The binder, a nanobody, covers a patch of the ribosomal silencing factor RsfS from Actinomycetota that spans several strands and the neighbouring helices and loops, mixing hydrophobic and acidic side chains. Every structure described here is modelled, and any effect on binding is predicted by computation, not measured.

Target sequence: MNARGARALDAREHALLAAEAASDKKAVDLIAMNVADQLVVTDYFVIATGTSDRHVATIAEAVERRMRDAGVHCIGREGEREARWILLDFGDVVMHVFQPAEREFYRLDKLWNDAERLALPEEIASPETAGAGAGAPDGE

Starting nanobody: EVQLVESGGGLVQTGDSLRLSCAASGSIPNLLYMAWFRQAPGKQRELVARVYPSGSTYYADFAKVRFTISRDTAKQTVYLQMSSLRPEDTAVYYCAVTTFAGSYWGQGTQVTVSS

Modelled complex:
């Protein structure tokens, strides 16, 4: 076993954890993409949509908390004040939480259309799990 | 295409300070971060520090006290200020820029710290 293989396995588990945390907060359009061939230290992008600035912030907070509980510390944050696009850098995983307009504008999933997608369980990735009009489930 | 040119390396003595520079050419759309890495002989390349567009920074444990990363956005330049250098800091230092689309590397600059 080499260091690269061991790191990739850990990164996959971290990406799943981030996706699960976002899904628990009713994030929509969840995807995880393997970007390791193009980025040096980042192995996965996890991308989610929140329906409002409060929903985006709630998703990001939940992801950061869940990752921290698993011992994965956030080492960089961008965009929290306006919550139109929040970026959380966990090292091997970068979480992107967008409002719909920003998701469409940046089109990360289209940019990485050929990237290997991490298979997410249907209940996590399903578009039918969106509680869109209700806002953040835990404290709107 | 982003091109990176590093400078500032050289031979110094234990206890000296050294400032590395990395100038990026061209536009850098959708920047995630800029970083310094190093690779000592026989060792794997390791992160030294990152700086994000907001100016926020992250440091590897060995770098937290003695090294400072910074950037000049107008010049598209990232710096590594190294203080209290030790022989174990001897390595090739690489600049990296990471965007949504990929990472770009400089050629590396050698830092050698003698006893």
């Amino acid at each position: 076993m080499n260091a690269r293989g061991a790191r990739a396995l850990d990164a996959r588990e971290h990406a799943l954890l981030a996706a699960e945390a976002a899904s628990d907060k009713k994030a929509v359009d969840l995807i995880a993409m393997n970007v390791a061939d193009q980025l040096v230290v980042t192995d996965y992008f996890v991308i989610a949509t929140g329906t409002s600035d409060r929903h985006v912030a709630t998703i990001a907070e939940a992801v950061e908390r869940r990752m921290r509980d698993a011992g994965v510390h956030c080492i960089g944050r961008e965009g929290e004040r306006e919550a139109r696009w929040i970026l959380l850098d966990f090292g091997d995983v970068v979480m992107h939480v967008f409002q719909p307009a920003e998701r469409e504008f940046y089109r990360l999933d289209k940019l990485w259309n050929d990237a290997e997608r991490l298979a997410l369980p249907e209940e996590i990735a399903s578009p039918e799990t969106a509680g869109a009009g209700a806002g953040a489930p835990d404290g709107e | 295409e982003v091109q990176l040119v590093e400078s500032g390396g050289g031979l110094v003595q234990t206890g000296d300070s050294l400032r590395l520079s990395c100038a990026a050419s061209g536009s850098i759309p959708n920047l995630l971060y800029m970083a310094w890495f190093r690779q000592a002989p026989g060792k794997q390349r390791e992160l030294v520090a990152r700086v994000y567009p907001s100016g926020s920074t992250y440091y590897a444990d060995f770098a937290k006290v003695r090294f400072t990363i910074s950037r000049d956005t107008a010049k598209q330049t990232v710096y590594l200020q190294m203080s209290s250098l030790r022989p174990e800091d001897t390595a090739v230092y690489y600049c990296a820029v990471t965007t949504f689309a990929g990472s770009y590397w400089g050629q590396g600059t050698q830092v050698t710290v003698s006893s």

Residues are numbered sequentially along each chain, not by an antibody scheme. Each round makes one edit to the binder and compares the result with the working design, the best so far.

Round 1 tests G102F in CDR3, where the glycine only grazes the target's Gln38 and Leu39. The variant ranks far better and becomes the working design. Phe102 rests against Gln38, and its ring probably covers surface that glycine, with no side chain, leaves exposed.

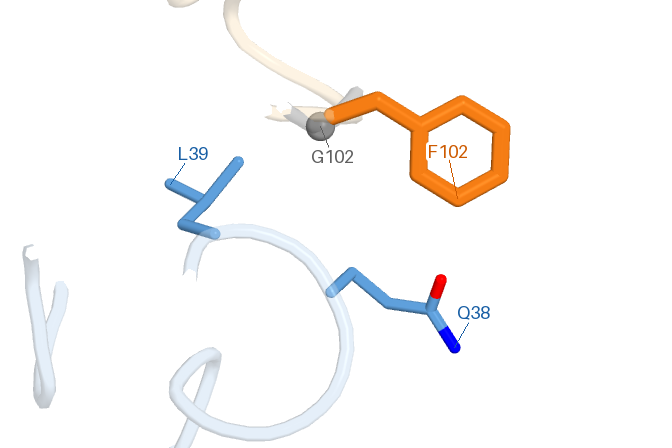
G102F beside the target's Gln38 and Leu39, with the old side chain in gray, the new one in orange and target residues in blue. Only one of the repeated predictions is pictured each time, with dashes for its possible hydrogen bonds; a bond that most other predictions lack is treated as absent in the text.

Round 2 makes Y58D in CDR2, replacing a tyrosine that lies against the target's Ile75. This ranks far worse, and the model cannot place the binder reliably. A short, charged aspartate is likely a poor substitute for an aromatic ring beside a hydrophobic side chain.

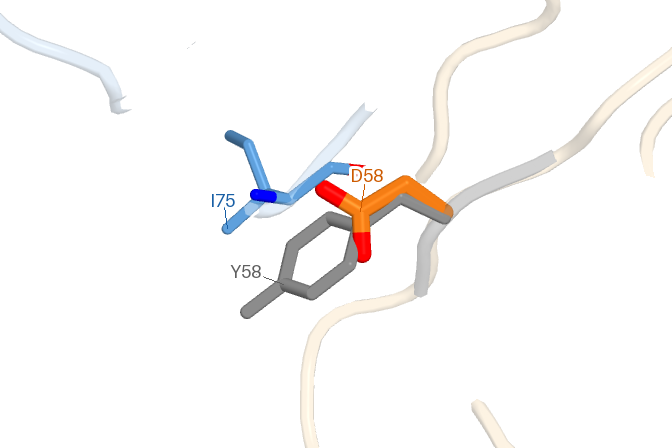
Y58D near the target's Ile75, with the variant laid onto the earlier design's pose.

In round 3, F100V alters a CDR3 residue that contacts the target's Trp85, His96, Tyr106 and Leu108 and makes a backbone hydrogen bond with Trp112. The design ranks better, so Val100 is carried forward. Valine keeps Trp85, Leu108 and the hydrogen bond while giving up His96 and Tyr106, and the binder's Leu32 now reaches the target's Leu87. The smaller side chain may let the neighbouring loops settle more closely against the target.

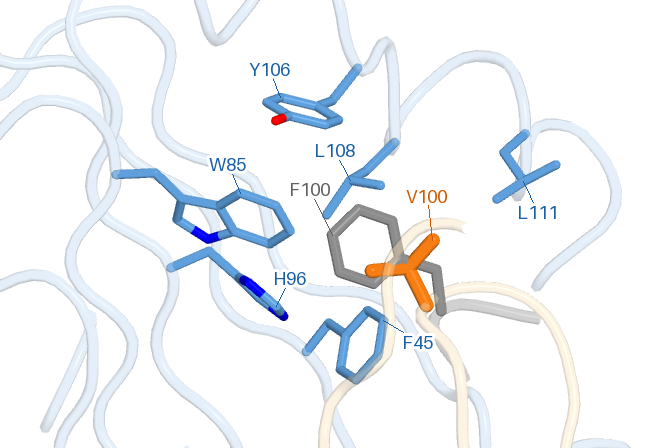
F100V among the target's Phe45, Trp85, His96, Tyr106, Leu108 and Leu111.

Round 4 tries S103N in CDR3. The serine pairs backbone to backbone with the target's Gln38, touches Leu39 and hydrogen-bonds to the Leu39 backbone. The edit ranks worse. Asn103 contacts Leu39 and Val41 without those hydrogen bonds, and the binder's Ser56 loses its bond to the target's Glu78. The binder's Tyr33 and Arg50 gain contacts with Val41, but these apparently do not make up for the lost fit of the small hydroxyl.

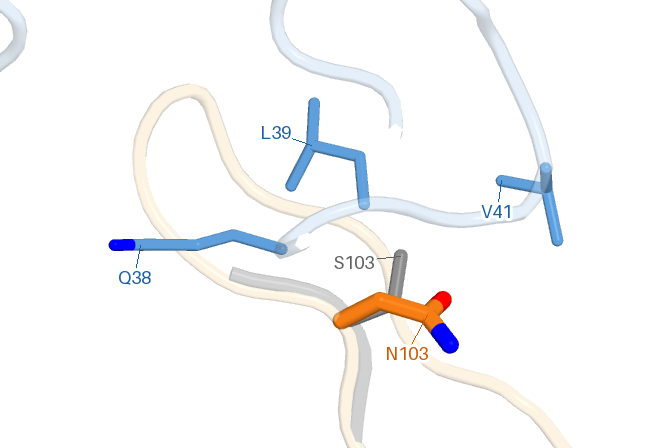
S103N with the target's Gln38, Leu39 and Val41.

Round 5 introduces S54K in CDR2, where serine holds the target's Glu78 through backbone and side-chain hydrogen bonds. The result ranks far worse, with no dependable binding geometry. Although lysine complements glutamate in charge, it is probably too long to reproduce the close hydrogen bonding of serine.

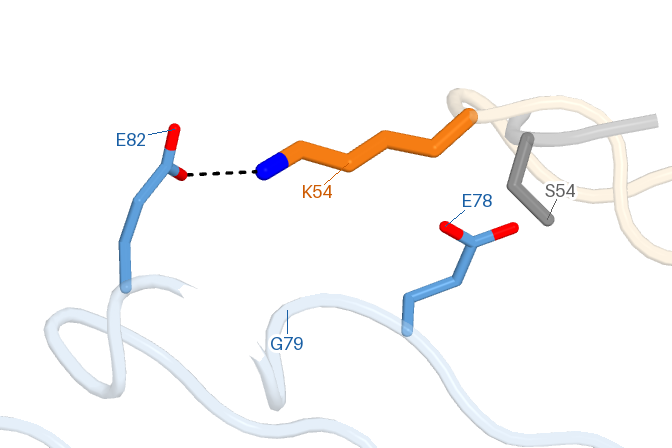
S54K near the target's Glu78, Gly79 and Glu82.

The edit in round 6 is Y33N in CDR1, at a tyrosine that hydrogen-bonds to the target's Thr42. Here the design ranks far worse. Asn33 makes only slight contact with the target's Asp89. The binder's Trp105 picks up Val40 on the target, but the bonds from its Ser56 to Glu78 and its Ser103 to the Leu39 backbone disappear. Asparagine seems too small to fill the space that the ring occupies.

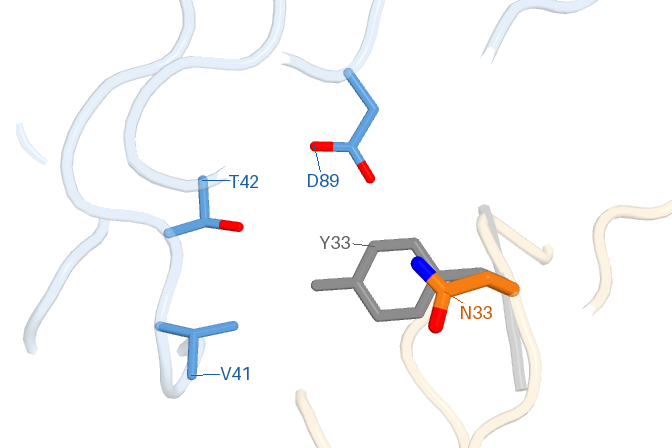
Y33N with the target's Val41, Thr42 and Asp89.

Round 7 returns to the binder's Ser103, hydrogen-bonded to the backbone of the target's Gln38 and Leu39, with S103V. Valine ranks far worse and leaves the binder's placement uncertain. It is branched and has no hydroxyl, so together with the asparagine result it suggests that this site suits a small hydrogen-bond donor.

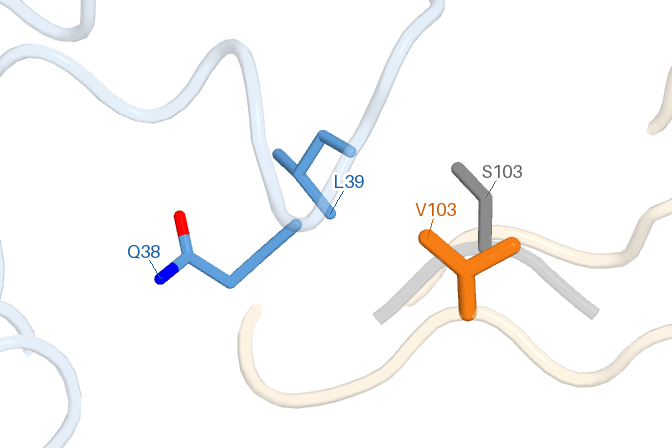
S103V beside the target's Gln38 and Leu39.

Round 8 tests P53H in CDR2, where the proline sits against the target's Glu78. The variant ranks far worse. His53 keeps that contact and adds a backbone hydrogen bond, but the binder's Tyr52 and Ser56 lose their contacts with Glu78, and its Ser103 loses the bond to the Leu39 backbone. The binder's Phe37 and Trp105 gain contact with the target's Val40. Proline may hold CDR2 in a shape that lets its neighbours engage Glu78 together.

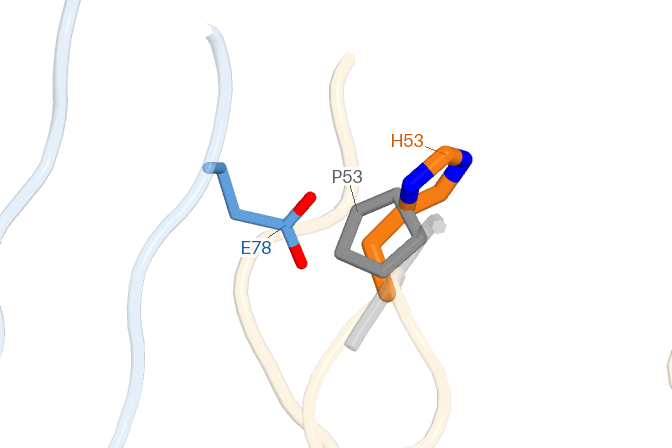
P53H next to the target's Glu78.

In round 9, Y58T again replaces the ring that covers the target's Ile75, and the design ranks far worse. Thr58 still touches Ile75, but the binder's Ser56 releases Glu78, its Ser103 moves its hydrogen bond from the Leu39 backbone to that of Val40, and its Phe37 and Trp105 also meet Val40. These distant changes suggest a shift of the whole binder, which the broad tyrosine ring may otherwise prevent.

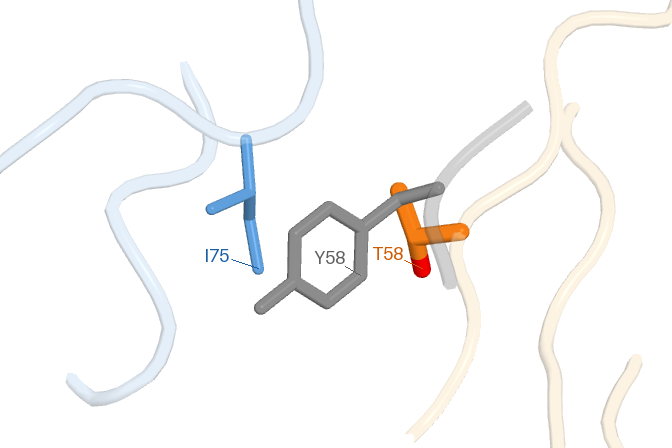
Y58T next to the target's Ile75.

Round 10 makes P53R, exchanging the proline beside the target's Glu78 for arginine. It ranks far worse, and no trustworthy complex emerges. As with histidine, the likely cost is the loss of a compact, rigid residue, which a favorable charge does not offset.

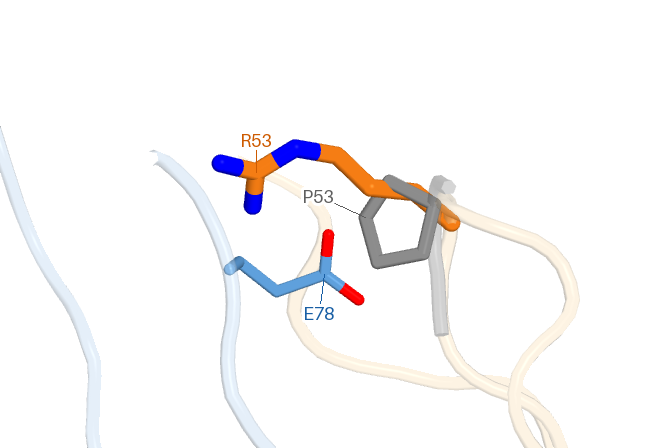
P53R next to the target's Glu78.

Round 11 tries Y33W, at the CDR1 tyrosine bonded to the target's Thr42. This design ranks far better and takes over as the working design. Trp33 forgoes the Thr42 bond and lies against the target's Val41, Asp89 and Val94. The binder's Arg50 gains a hydrogen bond to the Val41 backbone and its Val100 reaches Leu111, while its Thr98 leaves Leu39 and its Ser103 loses the backbone pairing with Gln38. Set beside the asparagine result, this suggests that filling the site with a large ring matters more than the bond to Thr42.

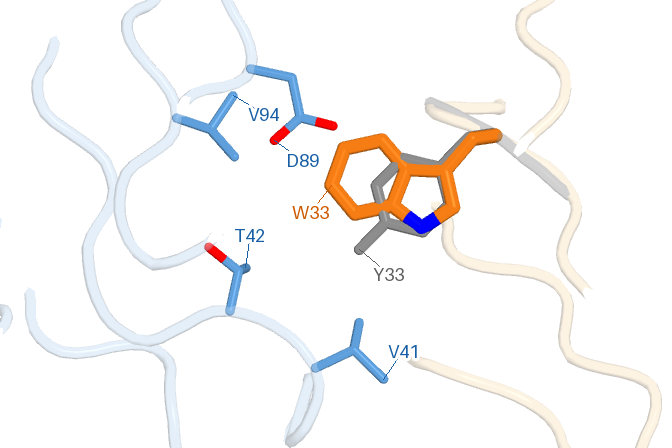
Y33W among the target's Val41, Thr42, Asp89 and Val94.

Round 12 applies Y58E to the tyrosine resting on the target's Ile75. The outcome ranks far worse, without a credible bound arrangement. Like aspartate, glutamate removes the ring and probably brings an unfavorable charge to a hydrophobic spot on an already acidic surface.

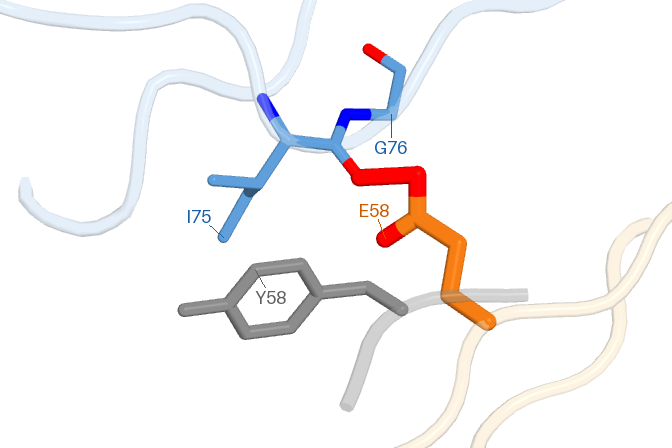
Y58E near the target's Ile75 and Gly76.

In round 13, L32F changes a CDR1 leucine that contacts the target's Phe45 and Leu87. Phenylalanine ranks far worse, and the model finds no convincing way to seat the binder. The ring is hydrophobic but may be too wide and rigid for this space.

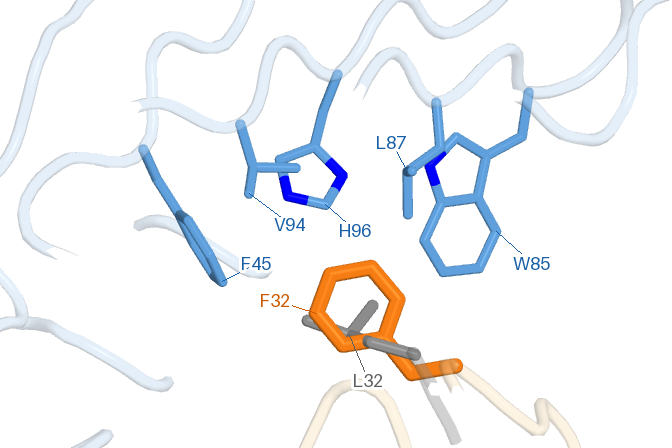
L32F among the target's Phe45, Trp85, Leu87, Val94 and His96.

Round 14 tests L32M at the same leucine, against the target's Phe45 and Leu87. The two designs rank about the same, and the working design keeps leucine. Met32 preserves both contacts, although the binder's Val100 no longer reaches Leu111. A flexible chain of similar size apparently fits where a ring does not.

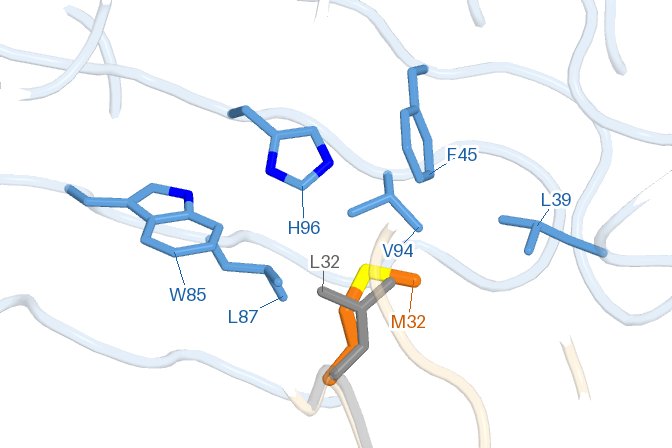
L32M among the target's Leu39, Phe45, Trp85, Leu87, Val94 and His96.

Round 15 makes Y58G, removing the side chain that covers the target's Ile75. The design ranks worse. Gly58 hardly reaches Ile75, and the binder's Leu47 contacts it instead. The binder's Tyr52 and Ser56 lose Glu78, with Ser56 bonding to the target's Arg77 backbone. Partial cover from Leu47 may explain why the drop is milder than with aspartate, threonine or glutamate.

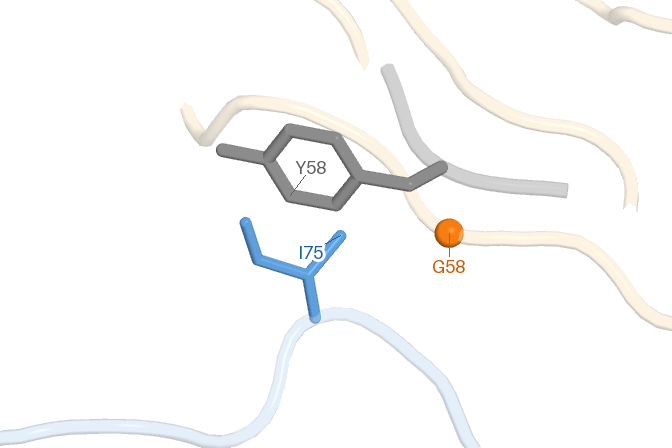
Y58G next to the target's Ile75.

The best design overall is that of round 11, which carries G102F, F100V and Y33W. It ranks far better than the starting nanobody, and its interface is predicted with confidence.

Final nanobody: EVQLVESGGGLVQTGDSLRLSCAASGSIPNLLWMAWFRQAPGKQRELVARVYPSGSTYYADFAKVRFTISRDTAKQTVYLQMSSLRPEDTAVYYCAVTTVAFSYWGQGTQVTVSS

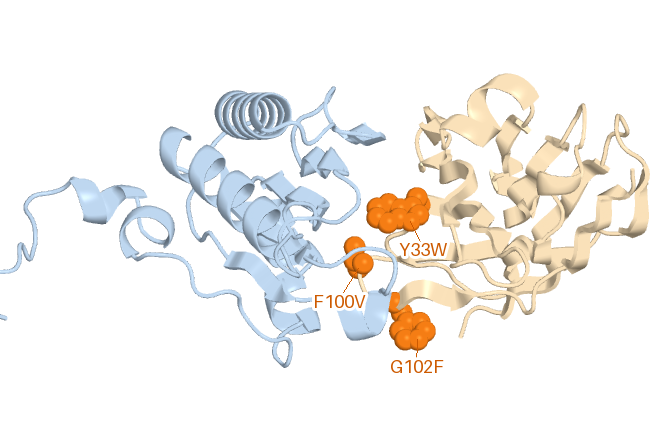
The final complex, with the target in pale blue, the binder in pale orange and the side chains that differ from the start as orange spheres.

Against this target, the predictions favor hydrophobic side chains matched in size to each site. Binder position 33 does best with tryptophan over the target's Val41, Asp89 and Val94. Position 32 suits leucine or methionine against Phe45 and Leu87, and position 100 prefers valine to phenylalanine near Trp85, Leu108 and Leu111. Tyrosine at 58 covers Ile75 and outranks every replacement tried. Phenylalanine is favored over glycine at 102, although it is not among the main contacts of the final model, so its role there is uncertain.

The favored polar contacts are short and closely placed. The binder's Ser54 and Ser56 hydrogen-bond to the target's Glu78, with Pro53 alongside, and its Ser103 bonds to the Leu39 backbone. The binder's Arg50 forms a salt bridge with the target's Asp89, and its Tyr52 hydrogen-bonds to the same residue, though neither position is tested by an edit. The predictions argue against acidic or small residues at 58, a small polar residue at 33, phenylalanine at 32, larger replacements for serine at 103, and bulky or basic residues at 53 and 54, even with a glutamate close by.